# Side-chain replacements in a nanobody against an insect thioredoxin domain

The binder covers a surface of loops and adjoining helices around the WCDPC motif of its target, a thioredoxin domain-containing protein from Neoptera. All structures and binding outcomes here come from computation, not measurement.

Target sequence: MLKTSKIFGLRGIFSKSVSSTSASAKSFVIKDHYEFDKKVVNSDVPVIVNFHAEWCDPCKILTPLMETLLSDTKDVNLAVIDVDNNYDLVETFEVKAVPAVLAFRNGVVIDKFIGLIDNKVIEELINKLKVKQV

Starting nanobody sequence: QVQLQESGGGLVQAGGSLRLSCAASRSDISDYDMNWYRQPPGMQRELVATIYGGGITEYADSVKGRFTISRDRARNTVYLQMNSLKPEDTGVYYCNAKRWGGGPSGTEDYWGQGTQVTVSS

The two are predicted to dock like this:
């Protein structure tokens, strides 16, 4: 086989391939625009992207809520972006405030929310991303 | 540059009710987390209630079940309905608009001048 790290090693350096197997969505931290391109823009499944910061109190509400709501689906991934480490992505997507949620499907932004959103909005977004259309 | 103006404070007997208003101008309140703080006599300012830009609300434990924060987007106004008032609720109540990470200087934080609430026994 190949690698690893996962299968092939490279990016699986600190692999989260613990056996928390399940059917849950994959959640990963985006460290730079290269990882964003690979894991979000070129993803085979839709991706919900959570922009946050350590100094942002409402972000502490949204992040666990998203992890909980996405834990049961493998059809949508969660990408987490710290705005302090990704100014280029903040500028590119005009993330004027945190928390912010963007939804990507096939490399295209489907929705964008600025500010804290509740579980009903997130659930509707997940369902929208699962619908197979162009 | 959000401008905030509180109103609705006053003197009320314990058990009574008041509704505070916070009218905002120069920005849409839906773009901000809107907060009510209070400063009891001789004490530090403390957070009472929040309505986030997306509509989620949170309350300090001491006011849960008695106070309700709400907003009217058409009037660009935030309200604090205060029921079952206690002498411990006495203080100056401040409206606050906060946005995290917005604009070139990061977090934005705007305050009104406050309105006095006095609850007598």
């Amino acid at each position: 086989m190949l690698k690893t790290s996962k299968i092939f090693g490279l990016r699986g350096i600190f692999s989260k391939s613990v056996s928390s197997t399940s059917a849950s969505a994959k959640s990963f931290v985006i460290k730079d625009h290269y990882e964003f391109d690979k894991k979000v823009v070129n993803s085979d499944v839709p991706v919900i992207v959570n922009f946050h910061a350590e100094w942002c109190d409402p972000c502490k509400i949204l992040t666990p809520l998203m992890e909980t709501l996405l834990s049961d689906t493998k059809d949508v991934n969660l990408a987490v972006i710290d705005v302090d480490n990704n100014y280029d992505l903040v500028e590119t997507f005009e993330v004027k405030a945190v928390p912010a949620v963007l939804a990507f499907r096939n490399g295209v932004v489907i929705d964008k929310f600025i500010g804290l959103i509740d579980n009903k909005v997130i659930e509707e977004l997940i369902n929208k991303l699962k619908v197979k259309q162009v | 540059q959000v401008q905030l103006q509180e109103s609705g404070g006053g003197l009320v007997q314990a058990g009574g009710s008041l509704r505070l208003s916070c009218a905002a101008s120069r920005s849409d309140i839906s773009d901000y987390d809107m907060n009510w703080y209070r400063q009891p006599p001789g004490m530090q300012r403390e957070l009472v209630a929040t309505i986030y830009g997306g509509g989620i609300t949170e309350y300090a434990d001491s006011v849960k079940g008695r106070f309700t924060i709400s907003r009217d987007r058409a009037r660009n106004t935030v309200y604090l309905q205060m029921n079952s008032l206690k002498p411990e609720d006495t203080g100056v109540y401040y409206c606050n608009a906060k946005r995290w990470g917005g604009g070139p200087s990061g977090t934005e934080d705007y305050w009104g001048q406050g309105t006095q609430v006095t609850v007598s026994s």

Residues are numbered sequentially along each chain, not by an antibody scheme. Each mutant is made from the best design so far and compared with it.

## Y to G at position 52

Replacing Y with G at position 52 gives a poorer predicted binder. In CDR2, Y52 rests against target P58, I61 and L116, whereas the mutant has no reliable pose. Removing the ring probably leaves this nonpolar patch uncovered.

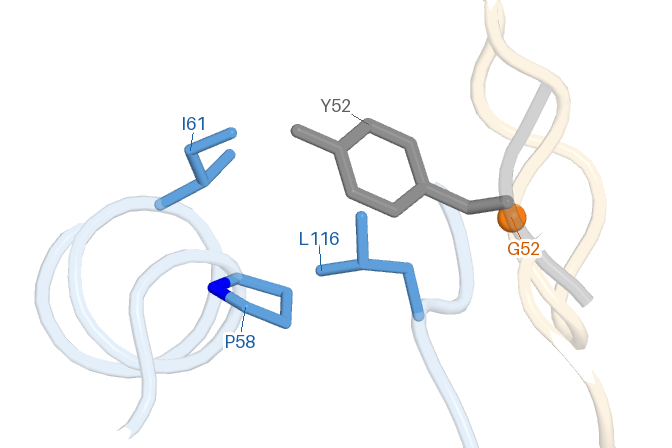
Y to G at position 52 beside target P58, I61 and L116, with the old side chain gray, the new one orange and target residues blue. Each close-up shows one of several predicted models, with close polar atoms joined by dashes; some don't hold up in repeat predictions, and the text doesn't count them.

## W to I at position 100

The mutant with W to I at position 100 ranks lower. W100, in CDR3, lies against target W55, C56, D57, P58 and V98, and forms a backbone-to-backbone hydrogen bond with V98. With isoleucine the pose is uncertain, suggesting that a small branched group cannot substitute for the broad indole.

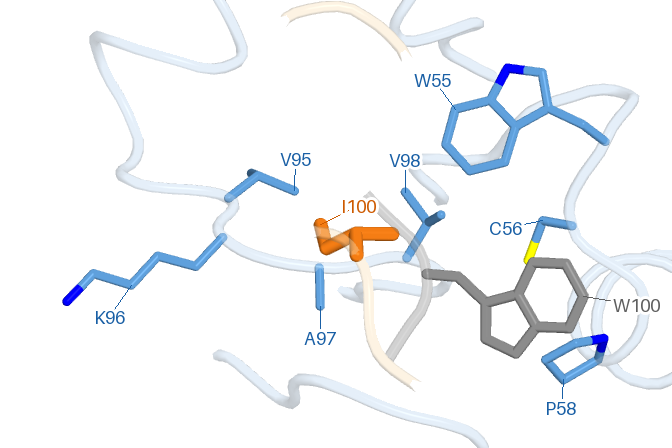
W to I at position 100, laid onto the earlier design's pose, near target W55, C56, P58 and V98.

## D to F at position 33

Changing D to F at position 33 lowers the ranking. D33, in CDR1, only grazes target P58, and the mutant cannot be placed with confidence. A bulky ring may crowd this spot.

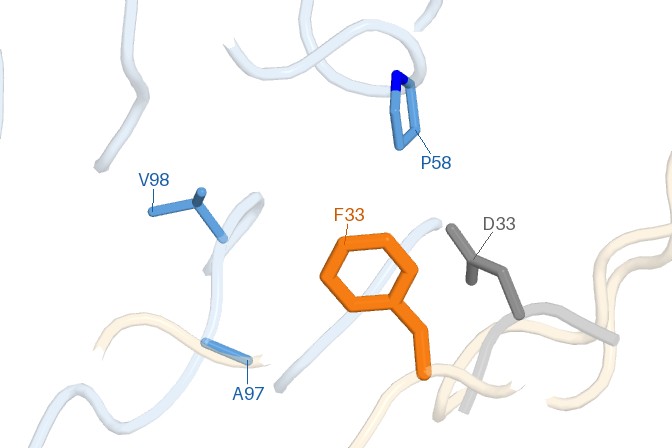
D to F at position 33 with target P58, A97 and V98.

## G to E at position 101

G to E at position 101 yields a poorer predicted binder. G101, in CDR3, brushes target W55, K96 and A97. Despite the nearby lysine, glutamate gives no dependable pose, perhaps because the loop needs glycine's small size or flexibility.

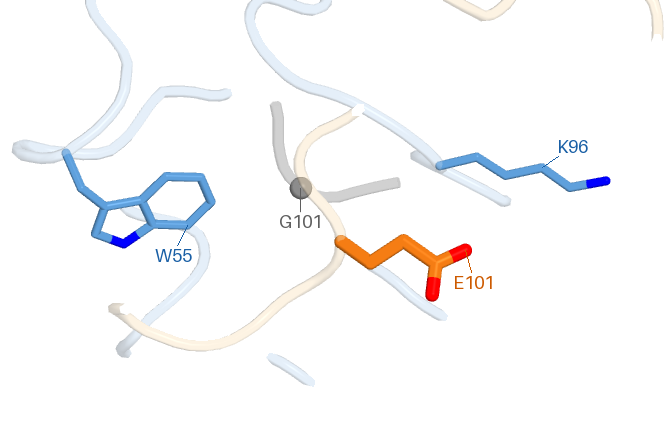
G to E at position 101 with target W55 and K96.

## W to N at position 100

With W to N at position 100, the design ranks lower. No trustworthy pose emerges, and the small polar amide seems unable to reproduce tryptophan's packing on target W55 through P58 and V98.

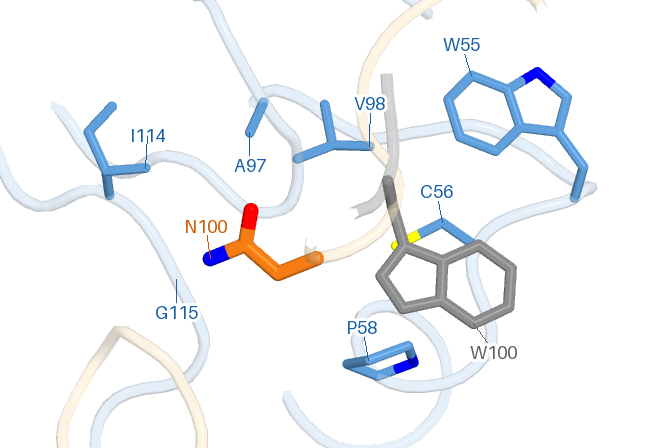
W to N at position 100 among target W55, C56, P58, A97 and V98.

## W to F at position 100

W to F at position 100 also makes a poorer predicted binder. Phenylalanine is aromatic, yet its pose is unresolved too. Together, the replacements here suggest that the site beside target W55 and P58 needs the size and shape of the whole indole.

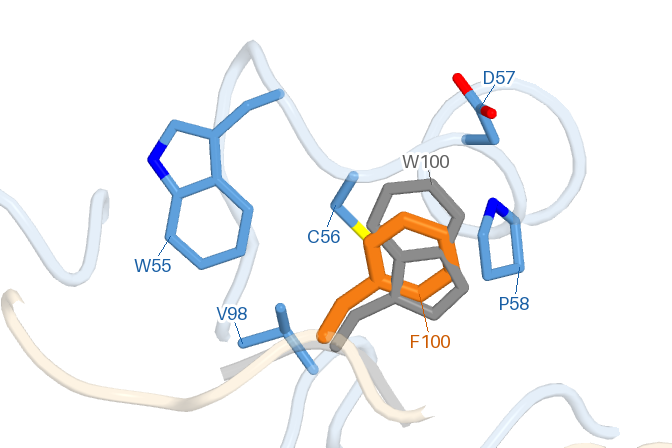
W to F at position 100 with target W55, C56, D57, P58 and V98.

## E to W at position 58

The ranking is about the same after E to W at position 58. The binder's E58, in CDR2, has only glancing contact with target I61, and tryptophan makes no persistent contact. The position appears peripheral, and E58 stays.

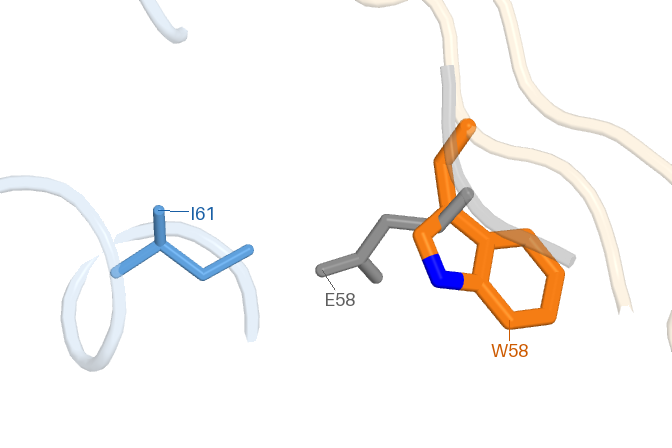
E to W at position 58 with target I61.

## G to F at position 103

G to F at position 103 leaves the ranking essentially unchanged. G103, in CDR3, has no consistent target contact, while phenylalanine reaches target V90 and E91. The added packing brings no evident gain, so it is not kept.

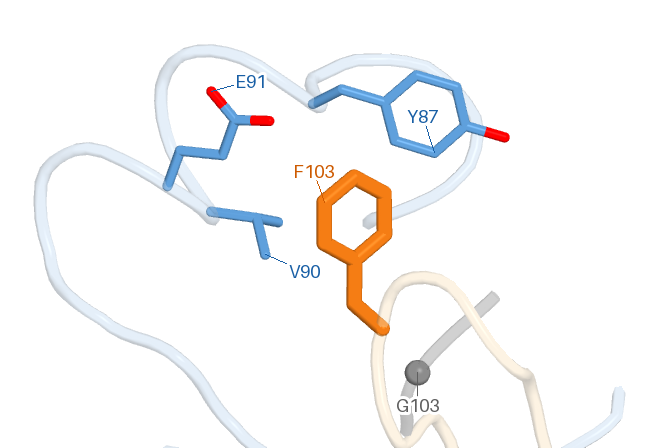
G to F at position 103, with the old binder laid onto the new pose, near target Y87, V90 and E91.

## Y to L at position 52

The mutant carrying Y to L at position 52 ranks lower. Tyrosine's packing on target P58, I61 and L116 gives way to an uncertain pose. Leucine is hydrophobic but presumably lacks the necessary reach or flat face.

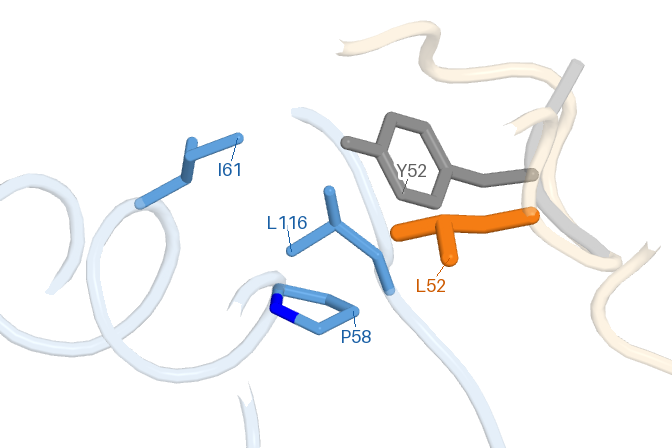
Y to L at position 52 with target P58, I61 and L116.

## G to P at position 102

Replacing G with P at position 102 gives a far better predicted binder. G102, in CDR3, forms a backbone hydrogen bond with the backbone of target K96. Proline, which has no amide hydrogen, instead packs against target V83 and V90, and binder D31 gains contact with target I114. Nonpolar packing and a stiffer loop plausibly outweigh the lost bond. This mutant becomes the best design so far.

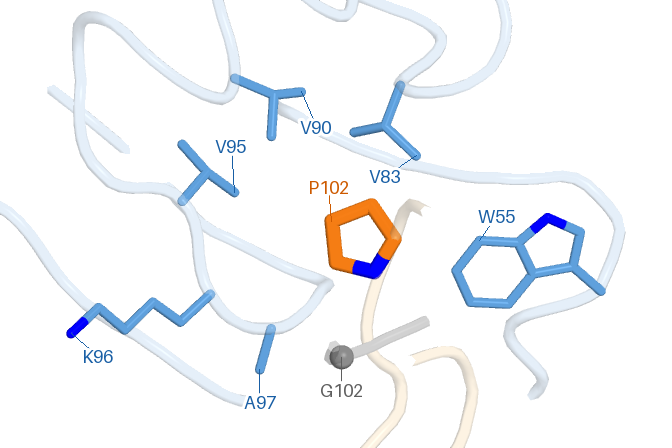
G to P at position 102, with the old binder laid onto the new pose, near target W55, V83, V90 and K96.

## Y to I at position 52

On the P102 background, Y to I at position 52 ranks far lower. Y52 now sits against target P58 and L116, and isoleucine leaves no reliable pose. As with glycine and leucine, loss of the ring is the likely cause.

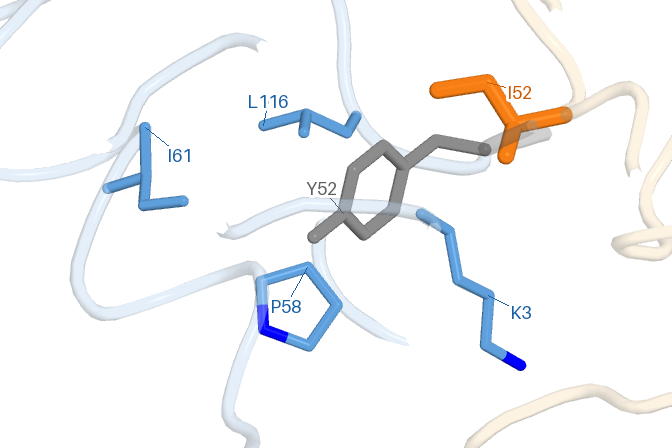
Y to I at position 52 with target P58, I61 and L116.

## G to D at position 54

G to D at position 54 produces a far poorer predicted binder. G54, in CDR2, is hydrogen bonded backbone to backbone with target L116, but the mutant has no settled placement. A carboxylate may be unwelcome beside this largely nonpolar stretch and the target's acidic D118.

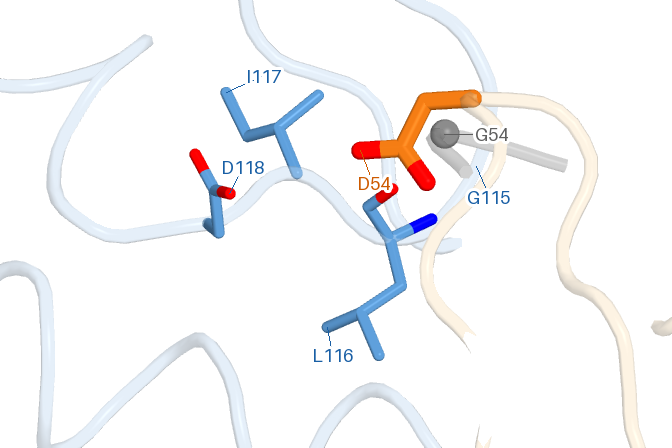
G to D at position 54 with target G115, L116, I117 and D118.

## G to H at position 54

With G to H at position 54, the mutant ranks higher. In place of the bond to target L116, histidine hydrogen bonds to the backbone of target I114 and lies against G115 and I117. A compact ring that both packs and bonds seems to suit this segment, even though binder D31 loses target I114 and binder P102 loses target V90. H54 is carried forward.

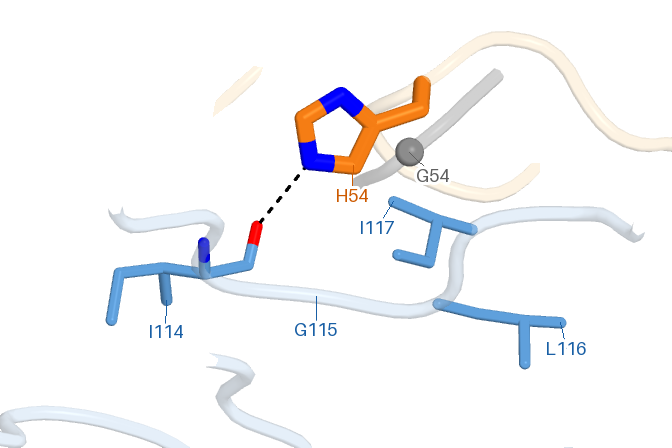
G to H at position 54 with target I114, G115, L116 and I117.

## G to V at position 53

Changing G to V at position 53 makes a better predicted binder. G53, in CDR2, has no lasting target contact, and valine only skims target I114, while binder P102 gains packing on target W55. These small changes do not clearly explain the result, though valine may steady the loop. V53 joins H54 and P102 in the best design so far.

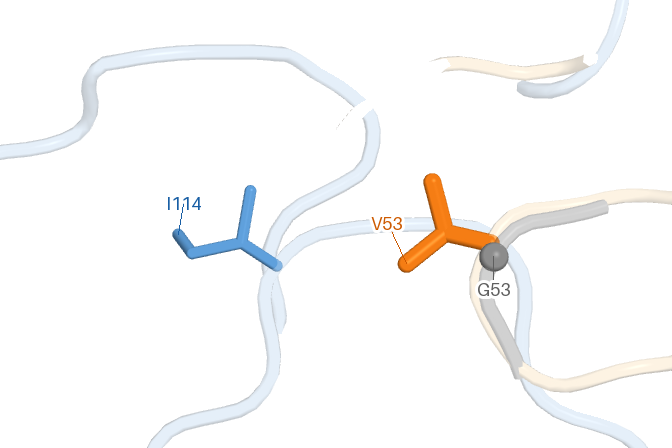
G to V at position 53 with target I114.

## H to W at position 54

H to W at position 54 ranks lower. Tryptophan keeps the hydrogen bond to the target's I114 backbone and the packing on G115 and I117, and adds F113. Meanwhile, binder P102 trades target W55 for K96. The larger ring may shift the binder enough to disturb CDR3, and H54 stays.

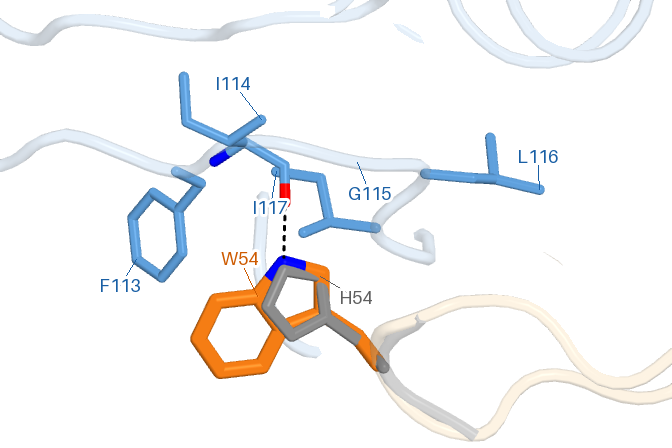
H to W at position 54 with target F113, I114, G115, L116 and I117.

## D to Y at position 33

D to Y at position 33 gives a far poorer predicted binder. Where aspartate grazes target P58, tyrosine packs against it and hydrogen bonds to the target's L116 backbone. Binder V53 gains target G115, and binder W100 bonds to the target's W55 backbone. However, W100 loses its packing on target V98, and binder P102 loses target W55 and V83. The ring probably displaces CDR3, consistent with the crowding proposed for phenylalanine.

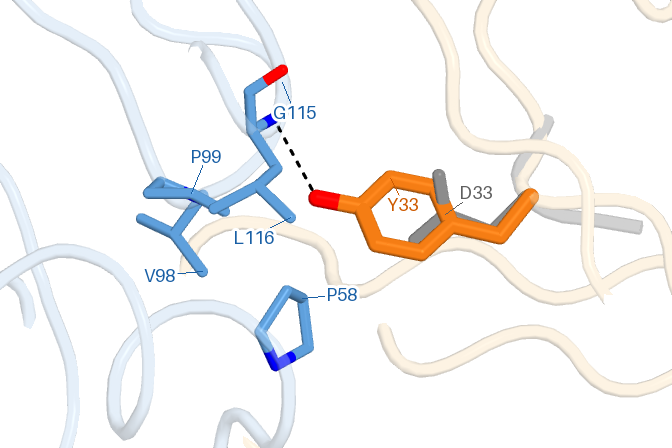
D to Y at position 33 with target P58, V98, G115 and L116.

## The resulting design and the target's preferences

The best design overall combines G to V at position 53, G to H at position 54 and G to P at position 102. It ranks far higher than the start, and its interface is modelled with confidence.

Final nanobody sequence: QVQLQESGGGLVQAGGSLRLSCAASRSDISDYDMNWYRQPPGMQRELVATIYVHGITEYADSVKGRFTISRDRARNTVYLQMNSLKPEDTGVYYCNAKRWGPGPSGTEDYWGQGTQVTVSS

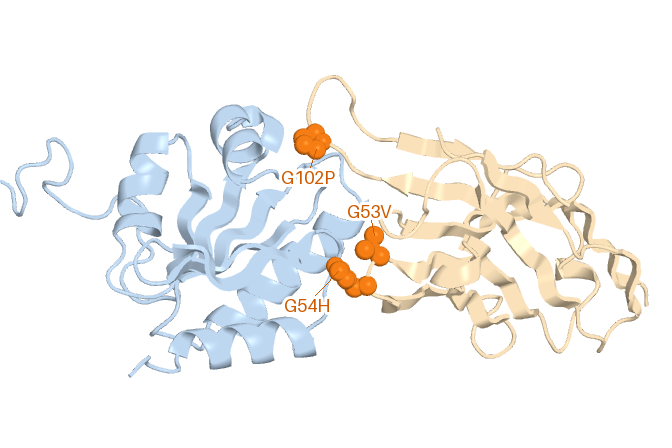
The whole final complex, with the target pale blue, the binder pale orange and side chains that differ from the start as orange spheres.

In CDR3, the predictions favor tryptophan at position 100, covering target W55 through P58 and bonding to the V98 backbone. They also favor proline at 102, which in the final model meets target W55, V83 and V90. In CDR2, they favor tyrosine at 52 against target P58 and L116, valine at 53, and histidine at 54 along target I114, G115 and I117. Binder I56 packs on target L116, I117 and D118, and binder R99 on target A97, but neither position is varied here.

The predictions disfavor smaller side chains at binder positions 52 and 100, acidic ones at 54 and 101, aromatic rings at 33, and enlarging H54 to tryptophan. Large aromatics at 58 and 103 offer no clear benefit. New contacts appear most useful when they leave the packing of W100 and P102 largely in place.